# An antibody Fv against an ABM domain-containing protein

The covered surface of the target, an ABM domain-containing protein from Carbonactinospora thermoautotrophica, was a largely helical patch mixing charged and hydrophobic side chains, with a strand along one edge. Every structure and binding effect here was computed rather than measured, and the predictions may be mistaken.

Target: MKTSRDVPASPPRSTAKLRVVHLVRLHEGAEARFLEAYEQVGRQITTVQGHLSGQLCQSTEDPLQWIITSEWQAPEHYFAWLEGDGHRELVAPMHACVQESRSFRFTVRRETAS

Starting Fv: VH: EVQLQQSGPVLVKPGASVKISCKASGYPFTSYIMHWVRQSNGKSLEWIGRIIPEDDETSYKHNFKDKASLTVDKSSSTAYMELHSLTSEDSAVYYCARSRLGYWGQGTTLTVSS VL: QAVVTQESALTTSPGETVTLTCRSSTGAIKSRAFTNWVQEKPDHLFTGLIAGTGKRGPGVPARFSGSLIGDKAALTITGAQTEDEAIYFCALLIGDLQVFGGGTKLTVL

Modelled complex:
């Protein structure tokens, strides 16, 4: 039998880090408002316990196609933030820029860093 | 002003399905998570699951995955819970509750009797 | 699998300070943000008392406060009143699930 490399065990889903991905398509002409709205959310979300990082990424091929992604120490932190009082008002300006979106949540099984 | 008005009591036979409604008013429906909870024997609370109205994402306690189905109708600001394959063990009072369990419906009594 | 444990019953007197606790079988509760406190009064009247960050629900008196004490979440009633006689539930966010404790019956004599 050929040997394969040992693969480290993944953390249990309940204790693993969470990666959230929102695929969004902007309305025409909404980019400047969207960037400003993201910065407003960013000022609050960076104070939230368990928030580790966030990125706003634009497609290299379609200027209206974007990803909002964030990483959380555990799922509880994200879901607690999602239920927070005033959350709708905080995200509403960003949502107004969005024509359509889909959201995905992933547990982090492996990661590498340079 | 926040109100969660639930549908009336239900008496059904074993094996039936029922759909319980929770009509929300006084707040922006799609901005808050809706939880479903039951109270059996007048004492213990069991969390059944929750739905995020914005994208229809659901989570269920493991033992309710095949028992309950959560949906929303955004146009009427109404959340629904369908309960399947009912047995006498499902007789309880069922509640909807908004994010952070801050506002509760009045309860819907379900009696499953032969 | 997670079990949330509360005192089954506590007795206090009007004007006294009483603290109810909530413990998770999965370990220390790491943030107030994971805890919600709910009051049940007669006729199945449920009211949210304390939401995650310590915010009191609508119409909830200032004598109710939430905190973390050691590994547990805590609900403190400073200056209990006779109308505070009720059953108190905590709900803990564990993963993406809410898990209820068994409830504490508070008697105010």

Binder residues are marked HC (heavy chain) or LC (light chain), numbered sequentially along each chain, and unmarked residues are the target's. At the start, the LC lay against E76, F79 and A80 and formed a salt bridge with D85. The HC gathered around L82 and E83, and reached out to R88, H95 and R105.

## CDR-H2 and the third loops

The first mutant, with HC E to D at position 57 and HC S to D at position 99, was predicted to roughly match the starting design. The shorter HC D57 kept the salt bridge to R105 but no longer packed against it. HC D99 gained a salt bridge to R88 while placing a negative charge beside E83, so attraction and repulsion may have cancelled. Neither mutation was kept.

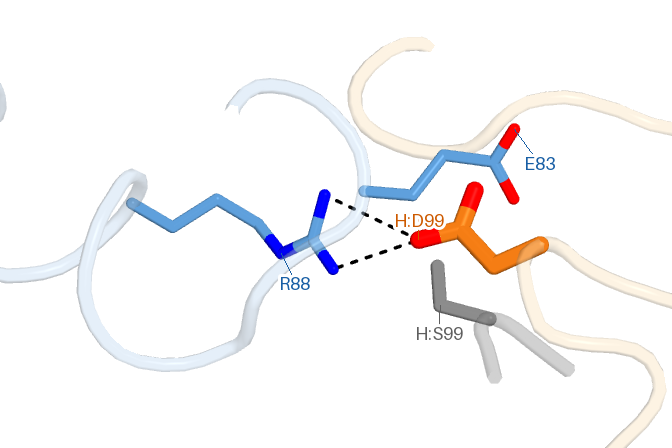
HC S to D at position 99 near E83 and R88, with the old side chain gray, the new one orange and target residues blue. Each close-up shows one of several predicted models, with close polar atoms joined by dashes; the text counts only contacts that most of the models share.

Once HC I to F at position 52 and HC E to N at position 54 were in the sequence, predicted affinity was about unchanged. HC I52 had only grazed L82 and R105, and the phenylalanine merely grazed H95. HC N54 lost the glutamate's hydrogen bond to H95, while contacts gained elsewhere in CDR-H2 perhaps compensated. The starting design stayed in place.

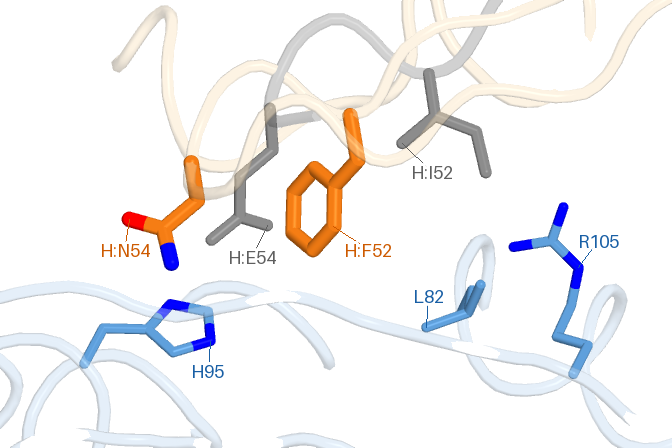
HC I to F at position 52 and E to N at position 54, with L82, H95 and R105.

The mutant with LC D to E at position 96, set against the starting design, was a stronger predicted binder. Both acids rested on F79, and HC E57 stopped packing against R105. Glutamate's extra methylene may have suited the aromatic ring, although the contacts did not reveal a clear cause. This became the best design so far.

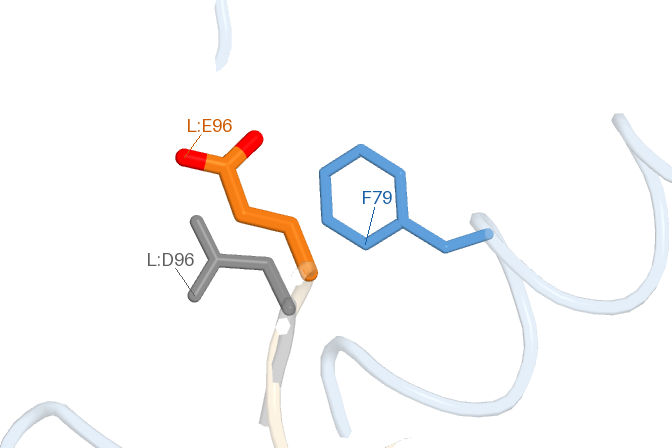
LC D to E at position 96, beside F79.

With HC R to G at position 100 and LC L to F at position 93, the interface was computed to bind worse than in the best design so far. Glycine retained the backbone hydrogen bond to E83 but lost the arginine's packing there and its hydrogen bond to the A80 backbone. LC F93 kept the leucine's contacts with E76, F79 and A80 and reached E83, which HC I33 no longer touched. Either the missing arginine or the bulkier ring could have been responsible, and both mutations were dropped.

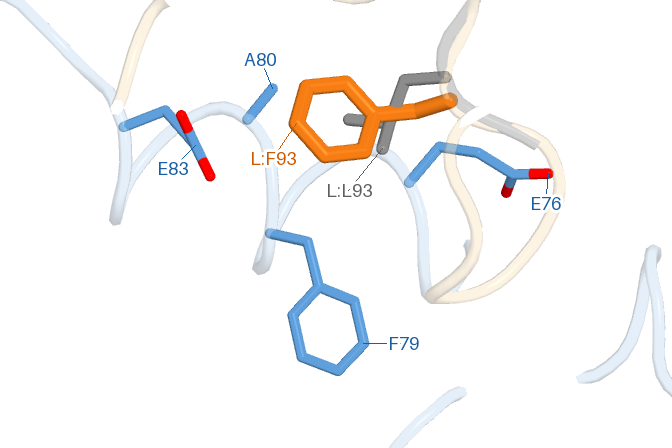
LC L to F at position 93, with E76, F79, A80 and E83.

## Around R88 and E76

The binder was next altered by HC S to H at position 31 and LC K to T at position 30. Its predicted grip stayed much as it was. Histidine traded the serine's hydrogen bond to E89 for packing against R88 and E89, plausibly an even exchange. LC position 30 only brushed Q49 with either residue. The pair was not retained.

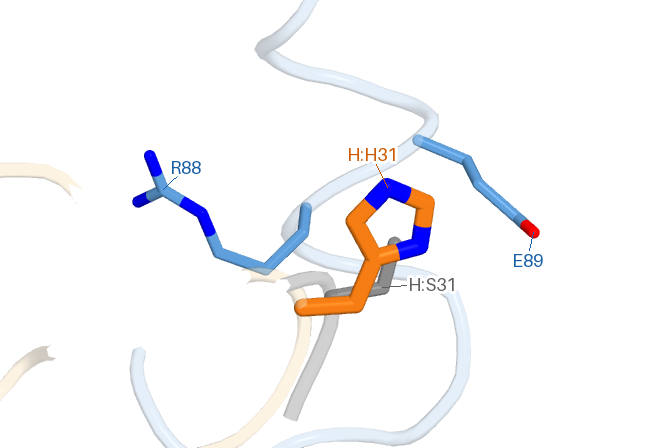
HC S to H at position 31, with R88 and E89.

The binder with HC P to V at position 53 was predicted to be on a par with the best design so far. Neither residue made steady contact with the target, and the loop apparently tolerated losing proline's rigid ring. The mutation was set aside.

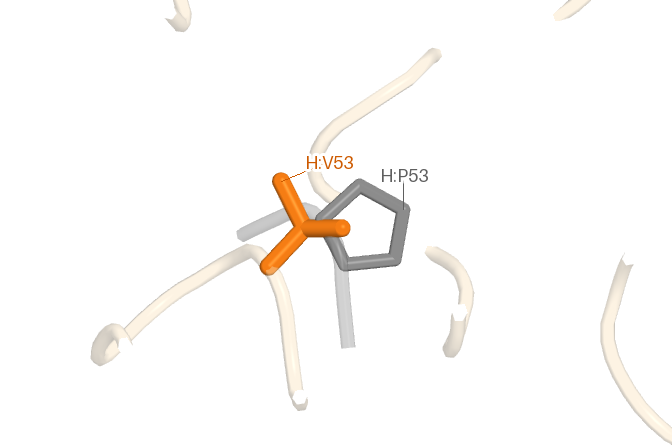
HC P to V at position 53, with no target residue near enough to be drawn.

With HC R to G at position 50 in place, expected affinity was lower. The arginine had sat near the like-charged R105. Removing it ended that pairing, and new hydrogen bonds ran from HC T58 and HC S59 to R105 and from LC Q98 to E83. These contacts did not explain the decline; a glycine at the base of CDR-H2 may have left a cavity or a less well supported loop. The arginine stayed.

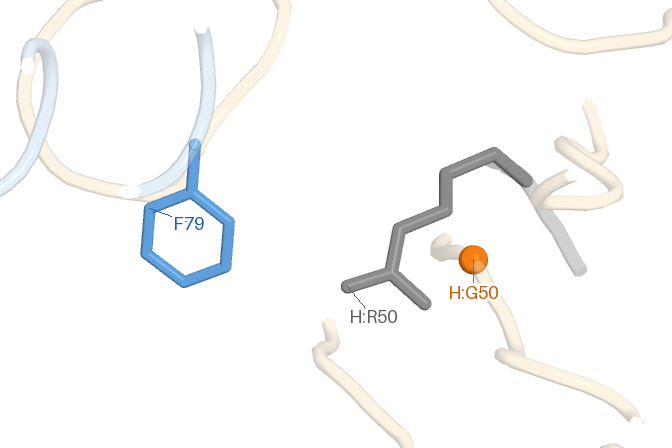
HC R to G at position 50, near F79.

The mutant combining LC G to P at position 95 with LC E to D at position 96 was a far weaker predicted binder than the best design so far. LC G95 had hydrogen-bonded to E76 through its backbone and LC E96 had rested on F79, but the mutant could not be placed on the target reliably. Proline lacks a backbone NH and restricts a turn, making it a plausible cause, though it was not tested alone. Both mutations were discarded.

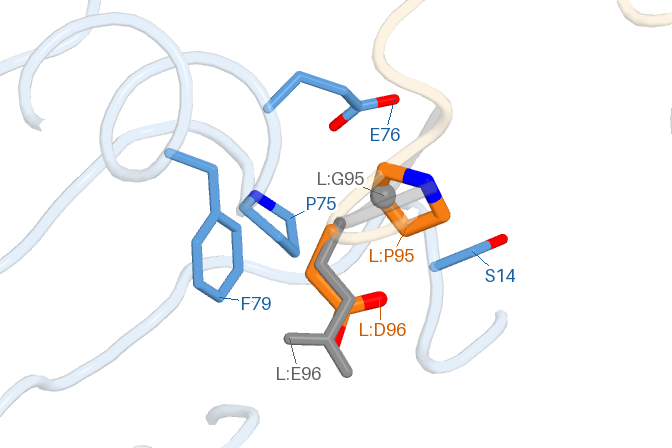
LC G to P at position 95 and E to D at position 96, with S14, P75, E76 and F79.

For the mutant with HC I to T at position 52, the modelled interface bound better. The isoleucine had packed against R88, whereas threonine had no lasting target contact. HC P28 and HC Y32 took over at R88, HC R50 settled against F79, and HC E54 lost its hydrogen bond to H95. The benefit seemed indirect, with a smaller, polar side chain perhaps letting the neighbouring loops reseat. This became the best design so far.

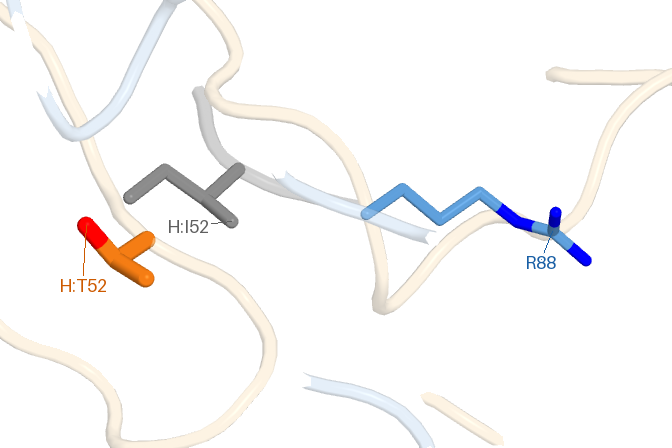
HC I to T at position 52, near R88.

Changing LC G to H at position 95 loosened the predicted grip. Histidine added packing against S14 and P75 and kept a backbone hydrogen bond to E76, but the backbone-to-backbone bond that glycine had made with E76 disappeared. Together with the proline mutant, this suggested that the turn approached the helix best without a side chain. Glycine was retained.

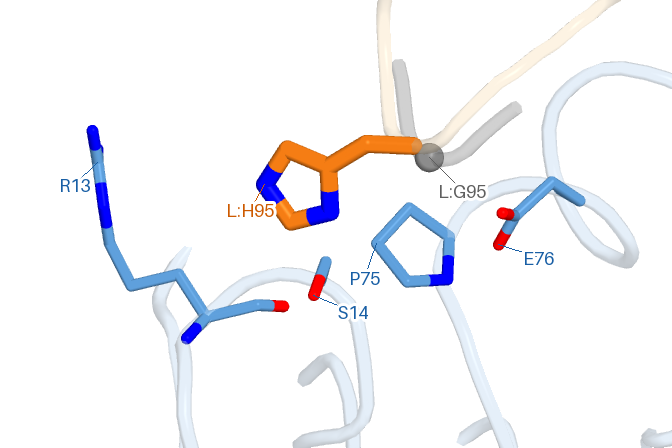
LC G to H at position 95, with R13, S14, P75 and E76.

## CDR-H1, CDR-H2 and the strand edge

The binder with HC Y to S at position 32 and HC D to G at position 55 was predicted to outbind the best design so far. Both mutations gave up contacts: serine scarcely reached R88, where tyrosine had packed, and glycine lost the aspartate's packing on S101 and hydrogen bond to S103. R88 also parted from HC P28 and HC S31, and instead met the HC T30 backbone, HC P53 and, through a salt bridge, HC E54. Smaller residues may have allowed this rearrangement, but neither could be credited separately. Both were carried forward.

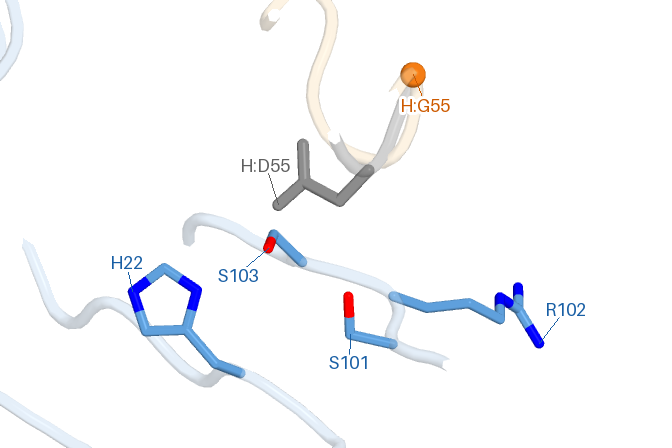
HC D to G at position 55, with H22, S101, R102 and S103.

Once HC D to G at position 56 was added, computed affinity was much lower. The aspartate had packed against and hydrogen-bonded to S101, and its backbone had paired with that of S103. Glycine held none of these contacts, and the new arrangement around R88 came apart too. A second consecutive glycine probably left the loop too flexible to lie along the strand. The mutation was rejected.

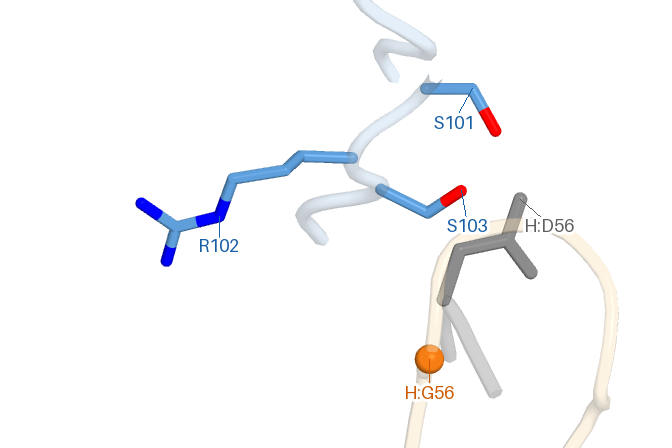
HC D to G at position 56, with S101, R102 and S103.

The mutant with HC S to D at position 31, compared with the best design so far, was a roughly equivalent binder in the prediction. Both residues only skimmed R88. The added negative charge formed no salt bridge with it, and the serine was kept.

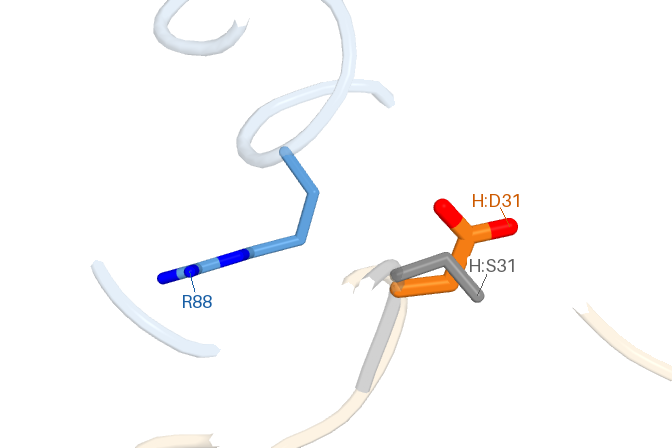
HC S to D at position 31, near R88.

With HC P to V at position 53 on this newer background, the interface was predicted to bind about the same. Valine lost proline's packing against R88, and the bonds from HC T30 and HC E54 to R88 and from HC D56 to S101 went too. In apparent compensation, HC S31 and HC S32 moved against R88, and HC S31 hydrogen-bonded to H95. The best design so far was unchanged.

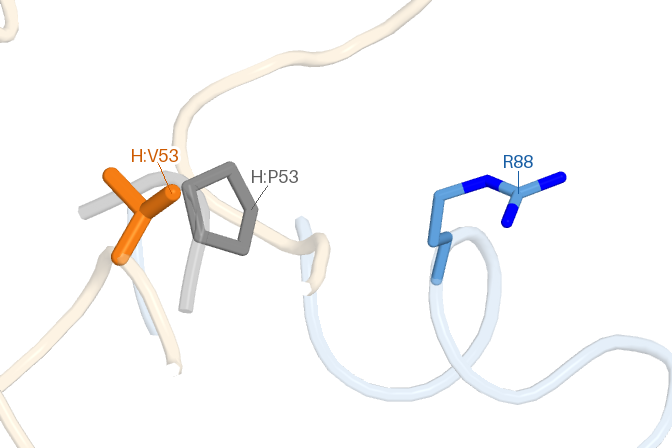
HC P to V at position 53, near R88.

## The loops along the helical face

The binder was then altered by HC S to G at position 99 and HC R to K at position 100, leaving its predicted grip essentially as it was. HC position 99 hardly touched E83 before or after. Lysine preserved the arginine's backbone hydrogen bond to E83 and salt bridge to D85, and also packed against E83. Either long, positive side chain seemed to suit this acidic spot. Neither mutation was adopted.

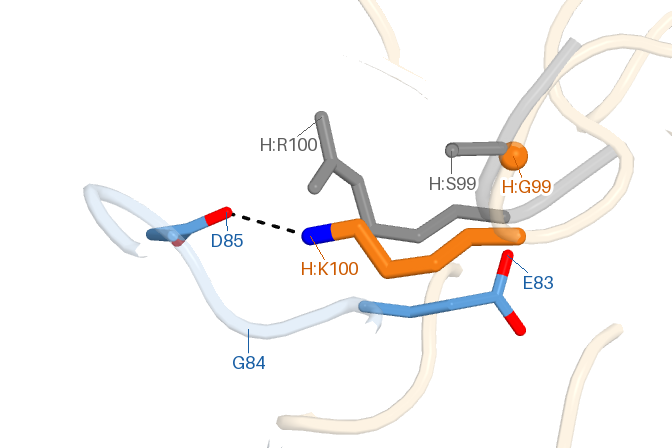
HC S to G at position 99 and R to K at position 100, with E83, G84 and D85.

The binder with HC P to V at position 53 and LC E to D at position 96 was expected to roughly equal the best design so far. Valine produced the same shift around R88 as it had just done alone. LC D96 lost the glutamate's packing against R105 but kept the salt bridge to it and the contact with F79. Glutamate's earlier advantage therefore seemed to depend on its surroundings. The pair was not kept.

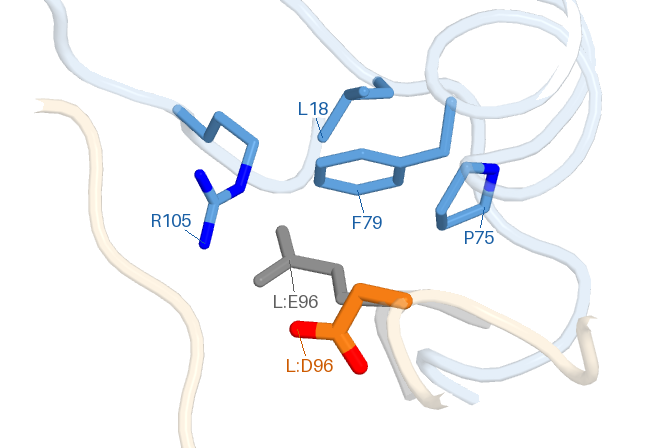
LC E to D at position 96, with L18, P75, F79 and R105.

Once HC P to V at position 53 and LC A to P at position 33 were both present, predicted affinity was higher. The alanine had barely reached A80, whereas proline packed against both E76 and A80. Valine again made no steady contact, and HC S31 engaged R88, A92 and H95. Since valine alone had been neutral on this background, the gain probably came from LC P33, alone or in concert with it. Its ring may have filled a gap against the helix while stiffening CDR-L1. Both mutations were kept.

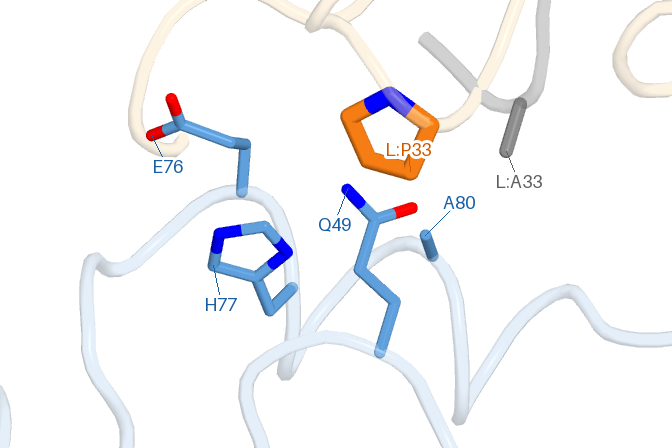
LC A to P at position 33, with Q49, E76, H77 and A80.

## The assembled complex

That mutant was the best overall, with a confidently modelled interface and far better predicted binding than the start. It carried HC S32, T52, V53 and G55, together with LC P33 and E96.

Final Fv: VH: EVQLQQSGPVLVKPGASVKISCKASGYPFTSSIMHWVRQSNGKSLEWIGRITVEGDETSYKHNFKDKASLTVDKSSSTAYMELHSLTSEDSAVYYCARSRLGYWGQGTTLTVSS VL: QAVVTQESALTTSPGETVTLTCRSSTGAIKSRPFTNWVQEKPDHLFTGLIAGTGKRGPGVPARFSGSLIGDKAALTITGAQTEDEAIYFCALLIGELQVFGGGTKLTVL

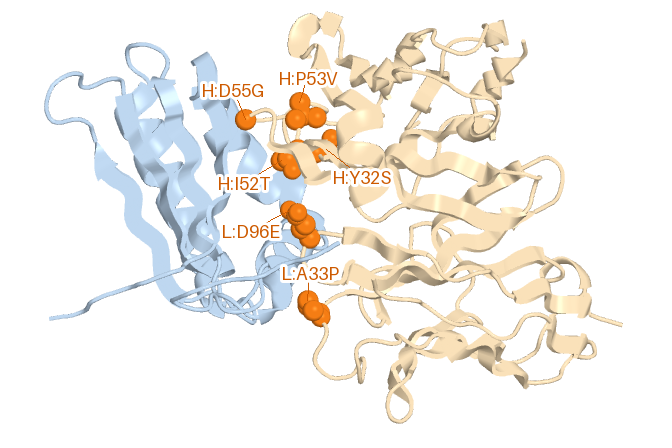
The final complex, with the target pale blue, the binder pale orange and side chains differing from the start as orange spheres.

## What this target wants

Along E76, F79 and A80, the predictions favored close nonpolar packing from LC P33, F34 and L93, with glycine at LC 95 letting the backbone bond to E76. An acid at LC 96 lay on F79 and paired with R105, with glutamate ahead of aspartate in one setting and level in another. Around L82, E83 and D85, the favored design used hydrophobic HC I33, hydrogen-bonding HC H35, and long positive side chains at HC 100 and LC 55.

On the strand edge, the predictions favored threonine at HC 52, aspartate at HC 56 and an acid at HC 57 facing R105. Small residues at HC 32 and 55 helped as a pair. R88 accepted several arrangements, and HC 31, 53 and 99 tolerated the substitutions tried.

The predictions argued against glycine at HC 50, glycine at HC 56 next to HC G55, histidine or proline at LC 95, and HC G100 combined with LC F93. Added contacts alone were a poor guide, as some predicted gains came from side chains that withdrew from the target while their neighbours resettled.